# A helical minibinder against a bacterial PTS EIIA type-2 domain

This site on a bacterial PTS EIIA type-2 domain-containing protein mixes aliphatic side chains with polar and charged ones, many of them basic. The chemical problem for our 66-residue helical binder is to cover nonpolar surface while leaving the nearby charges either paired or in water.

Target sequence: MKLSTLINPGLIFPDLAENSKETLLSSLIDSLCLTDSSLKNSTINQLILKREELCSTALDNYVAVPHARIPGISKTYACIGICEKGVDFGSIDELKTKIFILILHPENAGNFHLEILRSVANIFGQKDIVEEILSKKNKDQIFQIIKSNEQQ

Starting binder: NEEGESESERQIRRAERELLFFQLAGAKSDFADEFKKLTDPEEKEELLERHEEEMELFEELFEELQ

Co-folded model of the target and the binder:
């Protein structure tokens, strides 16, 4: 399961403006939940924040992958948020996080989503590609960069 | 092996290791929470078996990403 099968341009939210970890995640979760009425904001928000409190999901180079297992969902959900100013997510490189790949897993999805991990690493592990994404304002352009770079 | 690997491949592999570590941390936390809630011995045994299998898989995956 590749990242590009979980998202489309309508699941890319390029204009997040919140200035804290908690408010940014809440805004991103709200945006995702508007796309699917079966998703419950308060439960998802609690579980995502609980996971972040365990240890930060920030990669280096402006990226974080907030994620959690969510009871009662039947499939994996994903969306992408972008905040140009950046938010402190506690990355090791001490850079503010600007790209947020939110991933919600069902309880029965198995233990690993290796293809999703590879897609995320292929795209967001590469400094040039992250910088290219940050240079765009257009959801369709961002989506095409993602599709073009998710295979090894 | 560093000799056969481009800079791009090194960046990707480093990111894969970090993402795998995030999954491991979550899996351990989820197991601890669920194990604490269960009272039925058969359900606890089944959960422990699944957790042990998951930990073995993580070990294999980390070895592949050396």
């Amino acid at each position: 399961m590749k990242l590009s099968t979980l998202i489309n341009p309508g699941l890319i939210f390029p204009d997040l403006a919140e200035n804290s970890k908690e408010t940014l995640l809440s805004s991103l979760i709200d945006s995702l939940c508007l796309t699917d009425s079966s998703l419950k904001n308060s439960t998802i928000n609690q579980l995502i924040l609980k996971r972040e409190e365990l240890c930060s999901t920030a990669l280096d180079n402006y990226v974080a992958v907030p994620h959690a297992r969510i009871p009662g969902i039947s499939k994996t959900y994903a969306c992408i948020g972008i905040c140009e100013k950046g938010v402190d997510f506690g990355s090791i490189d001490e850079l503010k996080t600007k790209i947020f790949i939110l991933i919600l897993h069902p309880e029965n999805a198995g233990n690993f989503h290796l293809e999703i991990l590879r897609s995320v690493a292929n795209i967001f592990g590469q400094k040039d590609i992250v910088e290219e994404i940050l240079s765009k304002k257009n959801k369709d352009q961002i989506f095409q960069i993602i599709k073009s770079n998710e295979q090894q | 092996n560093e000799e056969g690997e481009s800079e791009s491949e090194r960046q990707i592999r480093r990111a894969e290791r970090e993402l795998l570590f995030f999954q491991l941390a979550g899996a351990k936390s989820d197991f601890a929470d669920e194990f604490k809630k269960l009272t039925d011995p058969e359900e606890k045994e089944e959960l422990l078996e699944r957790h042990e299998e998951e930990m073995e898989l993580f070990e294999e995956l980390f070895e592949e990403l050396q």

All the structures and outcomes here are model predictions, and none comes from an experiment. Each round makes replacements in the template, meaning the best design so far.

Round 1. Binder Gln11 to Arg comes with Leu20 to Met. Gln11 hydrogen-bonds to the backbone of target Lys127, and Leu20 grazes target Leu117. Against the target, the pair makes for an essentially unchanged binder in the prediction, and the template stays. Arg11 trades the hydrogen bond for packing against the like-charged Lys127, while Met20 reaches target Leu114 and Arg118. Gains and losses may cancel.

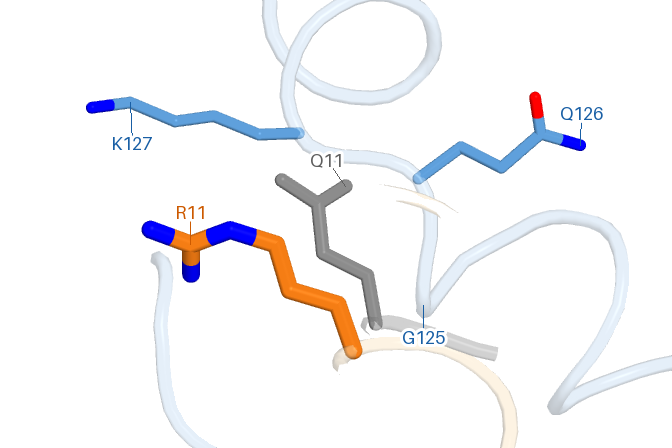
Gln11 to Arg, with the old side chain in gray, the new one in orange, and target Gly125, Gln126 and Lys127 in blue. Here and below, any dashes link polar atoms that lie close in one sampled model; some don't hold up in repeat predictions, and the text doesn't count them.

Round 2. Ser8 to Ala removes a binder hydroxyl at a position that hydrogen-bonds to target Gln126. Once it is made, the modelled interaction is about as strong as in the template, which keeps its serine. Ala8 only brushes Gln126, so that bond probably contributes little.

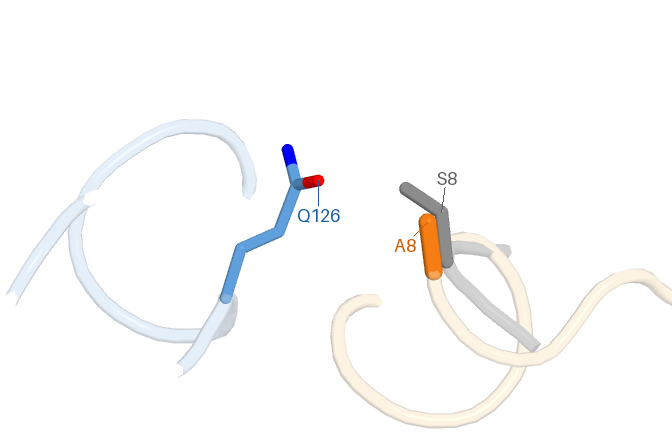
Ser8 to Ala, beside target Gln126.

Round 3. Leu19 to Ala shortens a binder side chain lying among target Leu59, Val65, Leu117, Val120 and Ala121. After this replacement, the binder is expected to bind far more loosely, and no reliable placement emerges. A methyl group presumably leaves this hydrophobic patch unfilled.

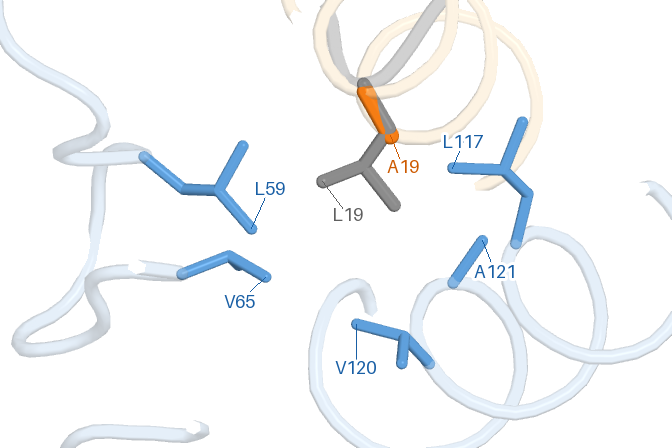
Leu19 to Ala, overlaid on the template with target Leu59, Val65, Leu117, Val120 and Ala121.

Round 4. Gln11 to Trp puts an indole where the binder hydrogen-bonds to the backbone of target Lys127. For this variant, predicted affinity declines sharply, and the binding geometry is uncertain. Since the arginine variant loses the same bond without net harm, the rigid bulk of the ring is the likelier cause.

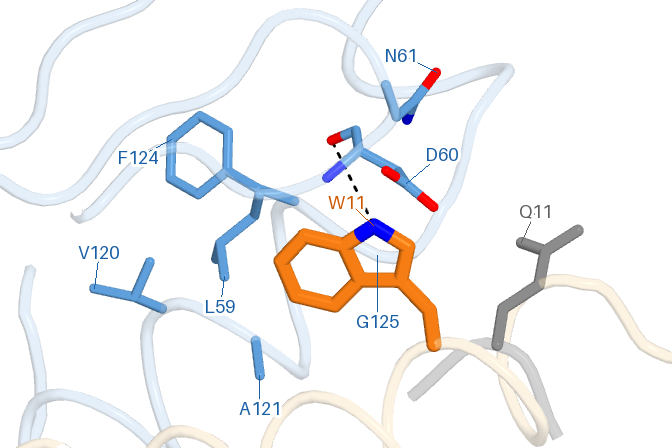
Gln11 to Trp, with target residues including Leu59, Asp60, Val120 and Phe124.

Round 5. Binder Gln11 to Met is paired with Gly26 to His. Gln11 has its bond to the target's Lys127 backbone, and Gly26 lightly contacts target Arg51 and Leu54. The binder bearing both is predicted to engage far less tightly than the template does, with no dependable arrangement. Histidine may crowd a spot suited to glycine, but the two effects cannot be separated.

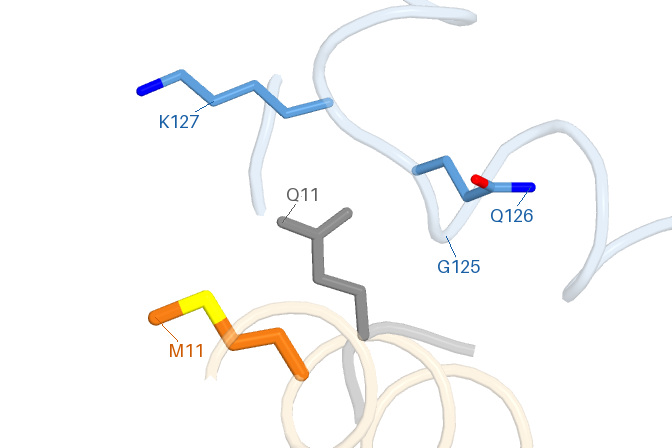
Gln11 to Met, overlaid on the template with target Gly125, Gln126 and Lys127.

Round 6. Phe58 to Gln, on the binder's second helix, replaces a ring resting on target Phe112. This makes for a much worse binder by computation, and the complex is poorly defined. A polar amide probably cannot supply the ring's packing, whether against the target or within the binder.

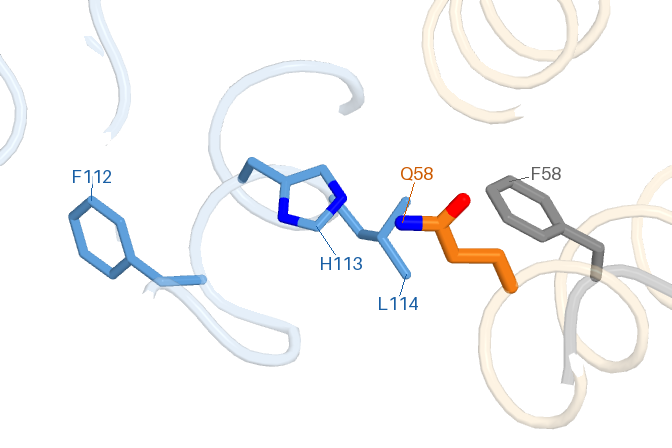
Phe58 to Gln, with target Phe112, His113 and Leu114.

Round 7. Glu34 to Asp shortens a binder acid that has no consistent partner on the target. Once it is made, the predicted interaction is strengthened, and this design becomes the template. Asp34 forms a salt bridge with target Arg69. The charge is the same, so the shorter, less mobile side chain probably positions it better.

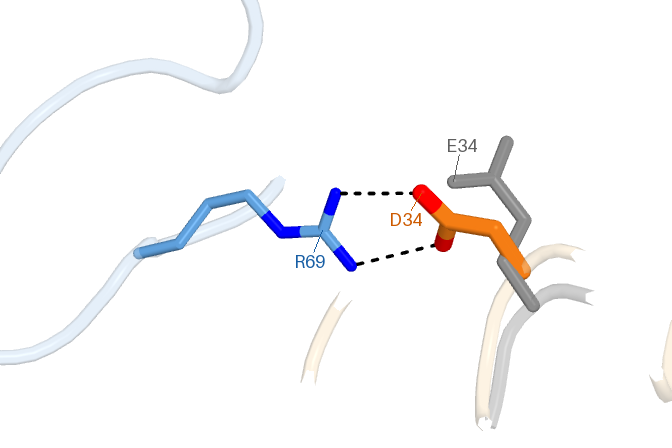
Glu34 to Asp, with target Arg69.

Round 8. Binder Gln23 to Ser comes with Leu61 to Lys. In the current template, Gln23 lies against target Leu117 and Leu61 against target Leu114. After these replacements, the binder is expected to bind tighter, and both are carried forward. Ser23 makes only glancing contacts. Lys61 still leans on Leu114 and adds a hydrogen bond to target Asn111 and a salt bridge to target Glu115, although the target's positive Arg118 is close. Lysine's aliphatic stem and charged tip seem suited to this mixed surface, but either replacement could account for the gain.

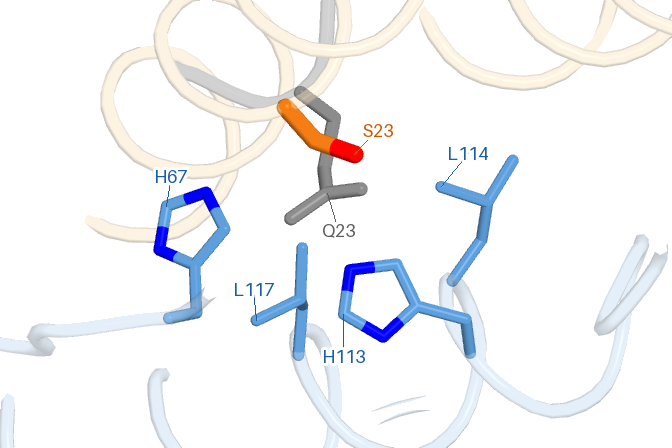
Gln23 to Ser, with target His67, His113, Leu114 and Leu117.

Round 9. Binder Glu16 to Gln is combined with Asp33 to Glu. Glu16 touches target Arg118 and Ala121, and Asp33 pairs with target Lys50. For this variant, computed affinity holds roughly steady, so the template stands. Glu33 keeps the salt bridge, while Gln16 stays on Ala121, leaves Arg118 and hydrogen-bonds to target Asn122. It looks like an even exchange.

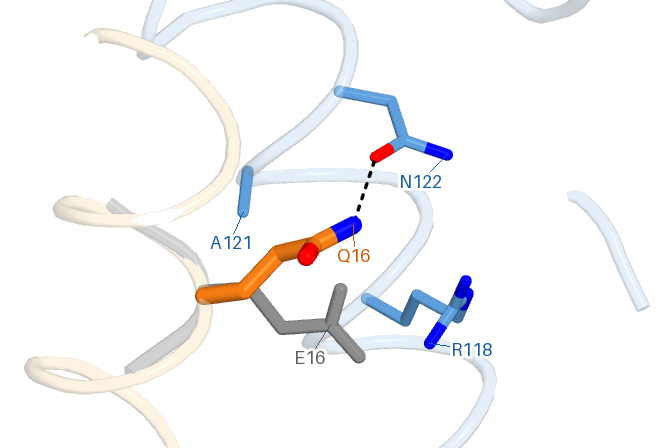
Glu16 to Gln, with target Arg118, Ala121 and Asn122.

Round 10. Leu19 to Phe enlarges the binder residue seated on the patch around target Val65 and Val120. The binder bearing it is predicted to engage far less tightly than the template does. It docks differently, and Phe19 finds no lasting contact. Hydrophobicity alone seems insufficient, perhaps because a flat ring cannot fit where branched leucine does.

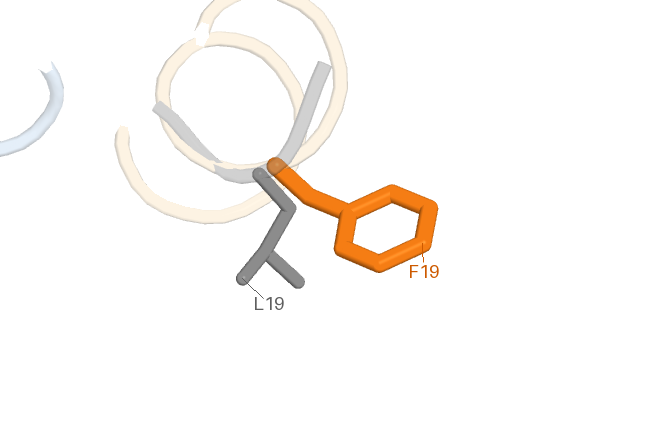
Leu19 to Phe, with the template superimposed on the variant.

Round 11. Glu16 to Pro alters the binder's first helix where it meets target Arg118 and Ala121. Against the target, this makes for a far worse binder in the model. The binding mode changes, and Pro16 has no stable partner. Proline lacks the amide hydrogen that a helix needs and probably distorts the turn leading to binder Leu19.

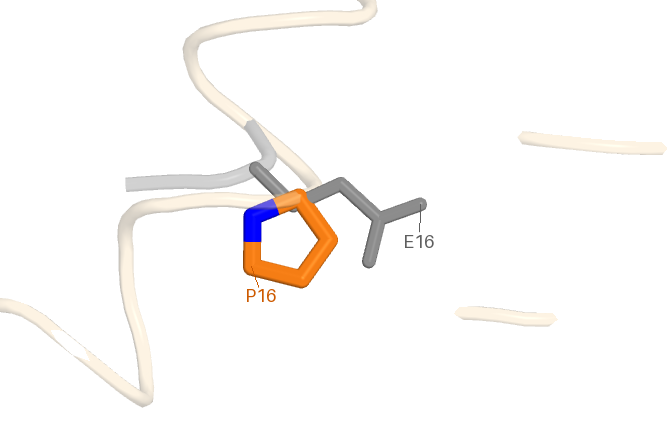
Glu16 to Pro, with the template superimposed on the variant.

Round 12. Ile12 to Glu puts a charge where the binder rests on target Asn122 and Gln126. Once it is made, the predicted interaction is undermined. Glu12 keeps both neighbours and even hydrogen-bonds to Gln126, but binder Gln11 and Phe22 lose their packing on target Lys127 and Leu59, respectively. The new bond may not repay the cost of stripping water from a carboxylate.

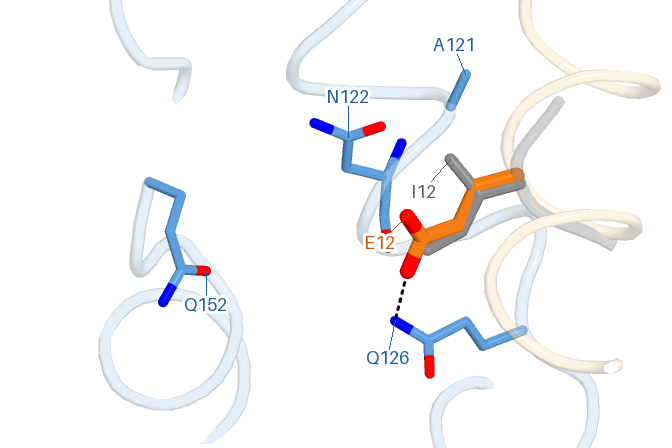
Ile12 to Glu, with target Ala121, Asn122, Gln126 and Gln152.

Round 13. Phe58 to Trp enlarges a binder ring that now sits on target Leu114. After the replacement, the binder is expected to bind more loosely. Trp58 still meets Leu114, but binder Lys61 loses its polar links to target Asn111 and Glu115. The indole plausibly displaces this neighbour, one helical turn away.

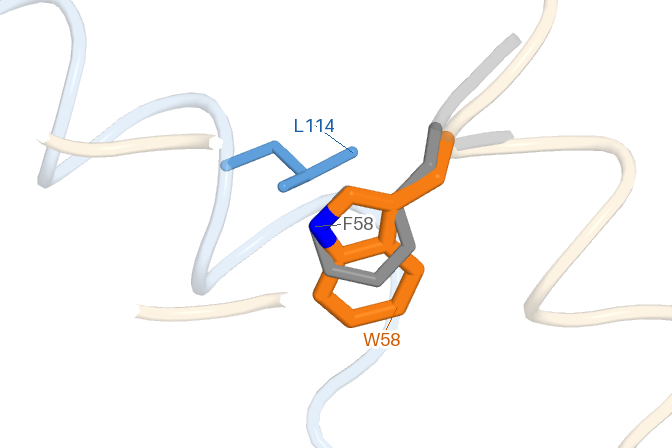
Phe58 to Trp, with target Leu114.

Round 14. Binder Leu19 to Glu comes with Asp30 to Tyr. Leu19 occupies the target's aliphatic patch, and Asp30 forms a salt bridge with target Arg69. For this variant, predicted affinity declines steeply. In a rearranged complex, Glu19 pairs with target Arg118 and Tyr30 lies on target Leu114. Charge is probably unwelcome on the patch, though losing the Asp30 bridge may also matter.

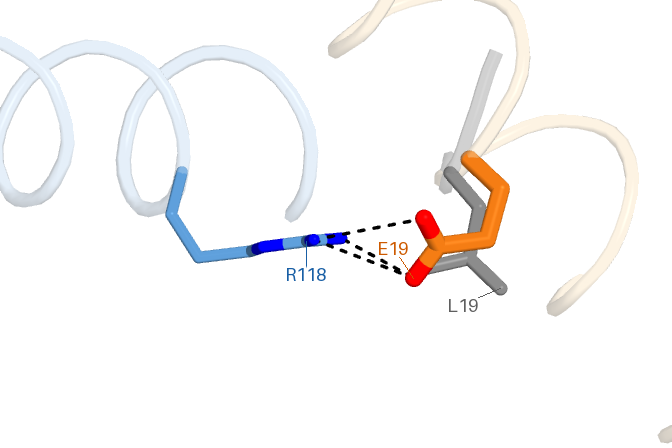
Leu19 to Glu, with target Arg118 and the template superimposed on the variant.

Round 15. Binder Leu19 to His offers an imidazole to the same aliphatic patch. The binder bearing it is modelled as engaging far less tightly than the template does, and its position cannot be trusted. Histidine is both flat and polar, so it probably matches neither the shape nor the chemistry here.

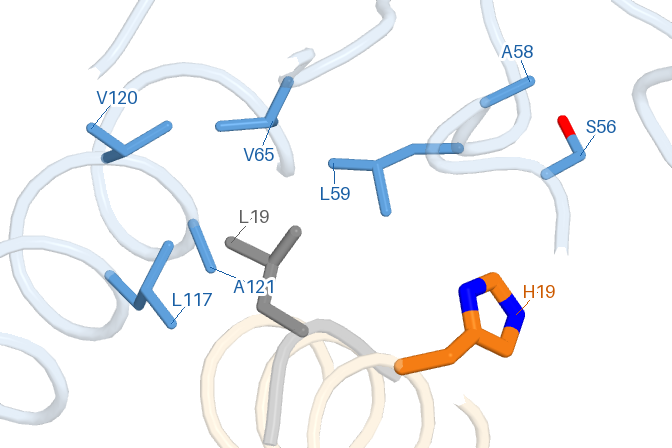
Leu19 to His, with target residues including Leu59, Val65, Leu117 and Val120.

Round 16. Glu16 to Tyr exchanges the binder acid lying against target Arg118 and Ala121 for a phenol. This makes for a better binder in the prediction, and it becomes the template. Tyr16 keeps both contacts, extends onto target Leu117 and hydrogen-bonds to the backbone of target Leu114. The ring likely covers surface that glutamate and glutamine cannot, while carrying its hydroxyl to a partner.

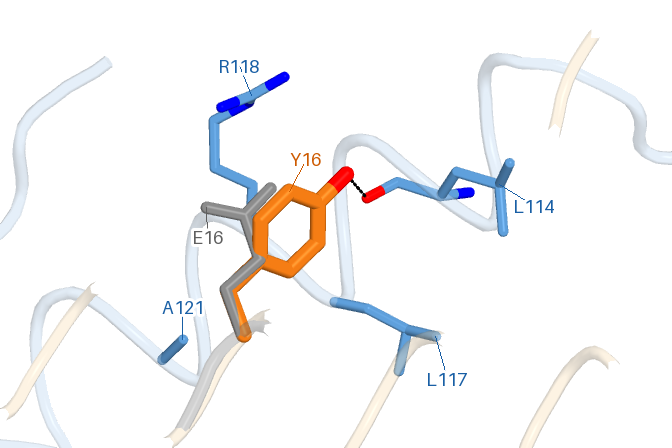
Glu16 to Tyr, with target Leu114, Leu117, Arg118 and Ala121.

Round 17. Asp34 to Tyr exchanges a binder acid paired with target Arg69 for a phenol. Once it is made, the computed interaction is severely undermined, and no convincing complex emerges. Lost charge and added bulk may both contribute, since the original glutamate is tolerated here without a steady bridge.

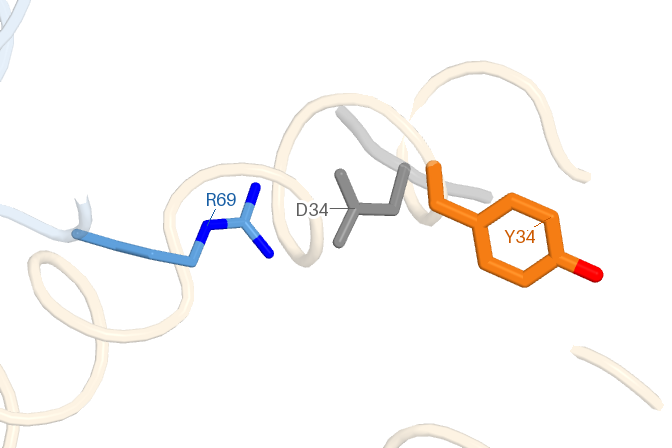
Asp34 to Tyr, overlaid on the template with target Arg69.

The best design overall is the template from round 16, which is predicted to bind far better than the start. It carries Glu16 to Tyr, Gln23 to Ser, Glu34 to Asp and Leu61 to Lys.

Final binder: NEEGESESERQIRRAYRELLFFSLAGAKSDFADDFKKLTDPEEKEELLERHEEEMELFEEKFEELQ

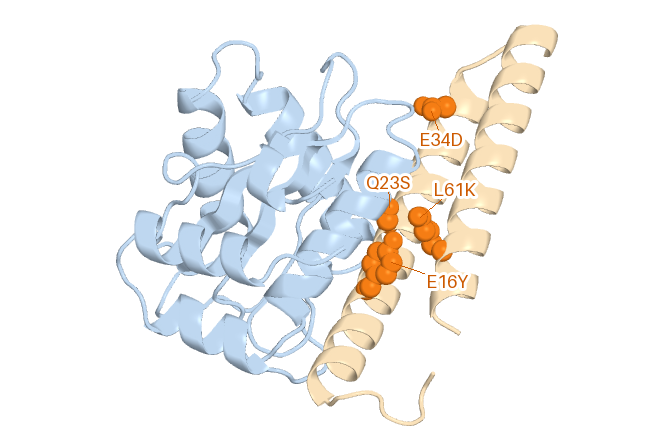
The final complex, with the target in pale blue, the binder in pale orange and the side chains that differ from the start as orange spheres.

For this target, the predictions favor a closely fitted hydrophobic centre on the binder's first helix. Position 19 calls for leucine against target Leu59, Val65, Leu117, Val120 and Ala121. Around it, tyrosine is preferred at binder position 16 and isoleucine over glutamate at 12. Binder Phe22 also covers target Thr57, Ala58 and Leu59, although no round tests it.

Toward the edge, the favored design matches the target's charges. Binder Asp30 and Asp34 meet target Arg69, with the shorter acid preferred at 34, and either acid at 33 reaches target Lys50. On the second helix, Phe58 rests on target Leu114, while Lys61, favored together with Ser23, reaches target Asn111 and Glu115.

The predictions argue against small, aromatic or polar residues at binder position 19, proline at 16, bulky rings at 11 and 34, and either an amide or a larger ring at 58. They also suggest judging each hydrogen bond by its surroundings, since the one from Ser8 appears dispensable and the one gained by Glu12 comes with weaker predicted binding.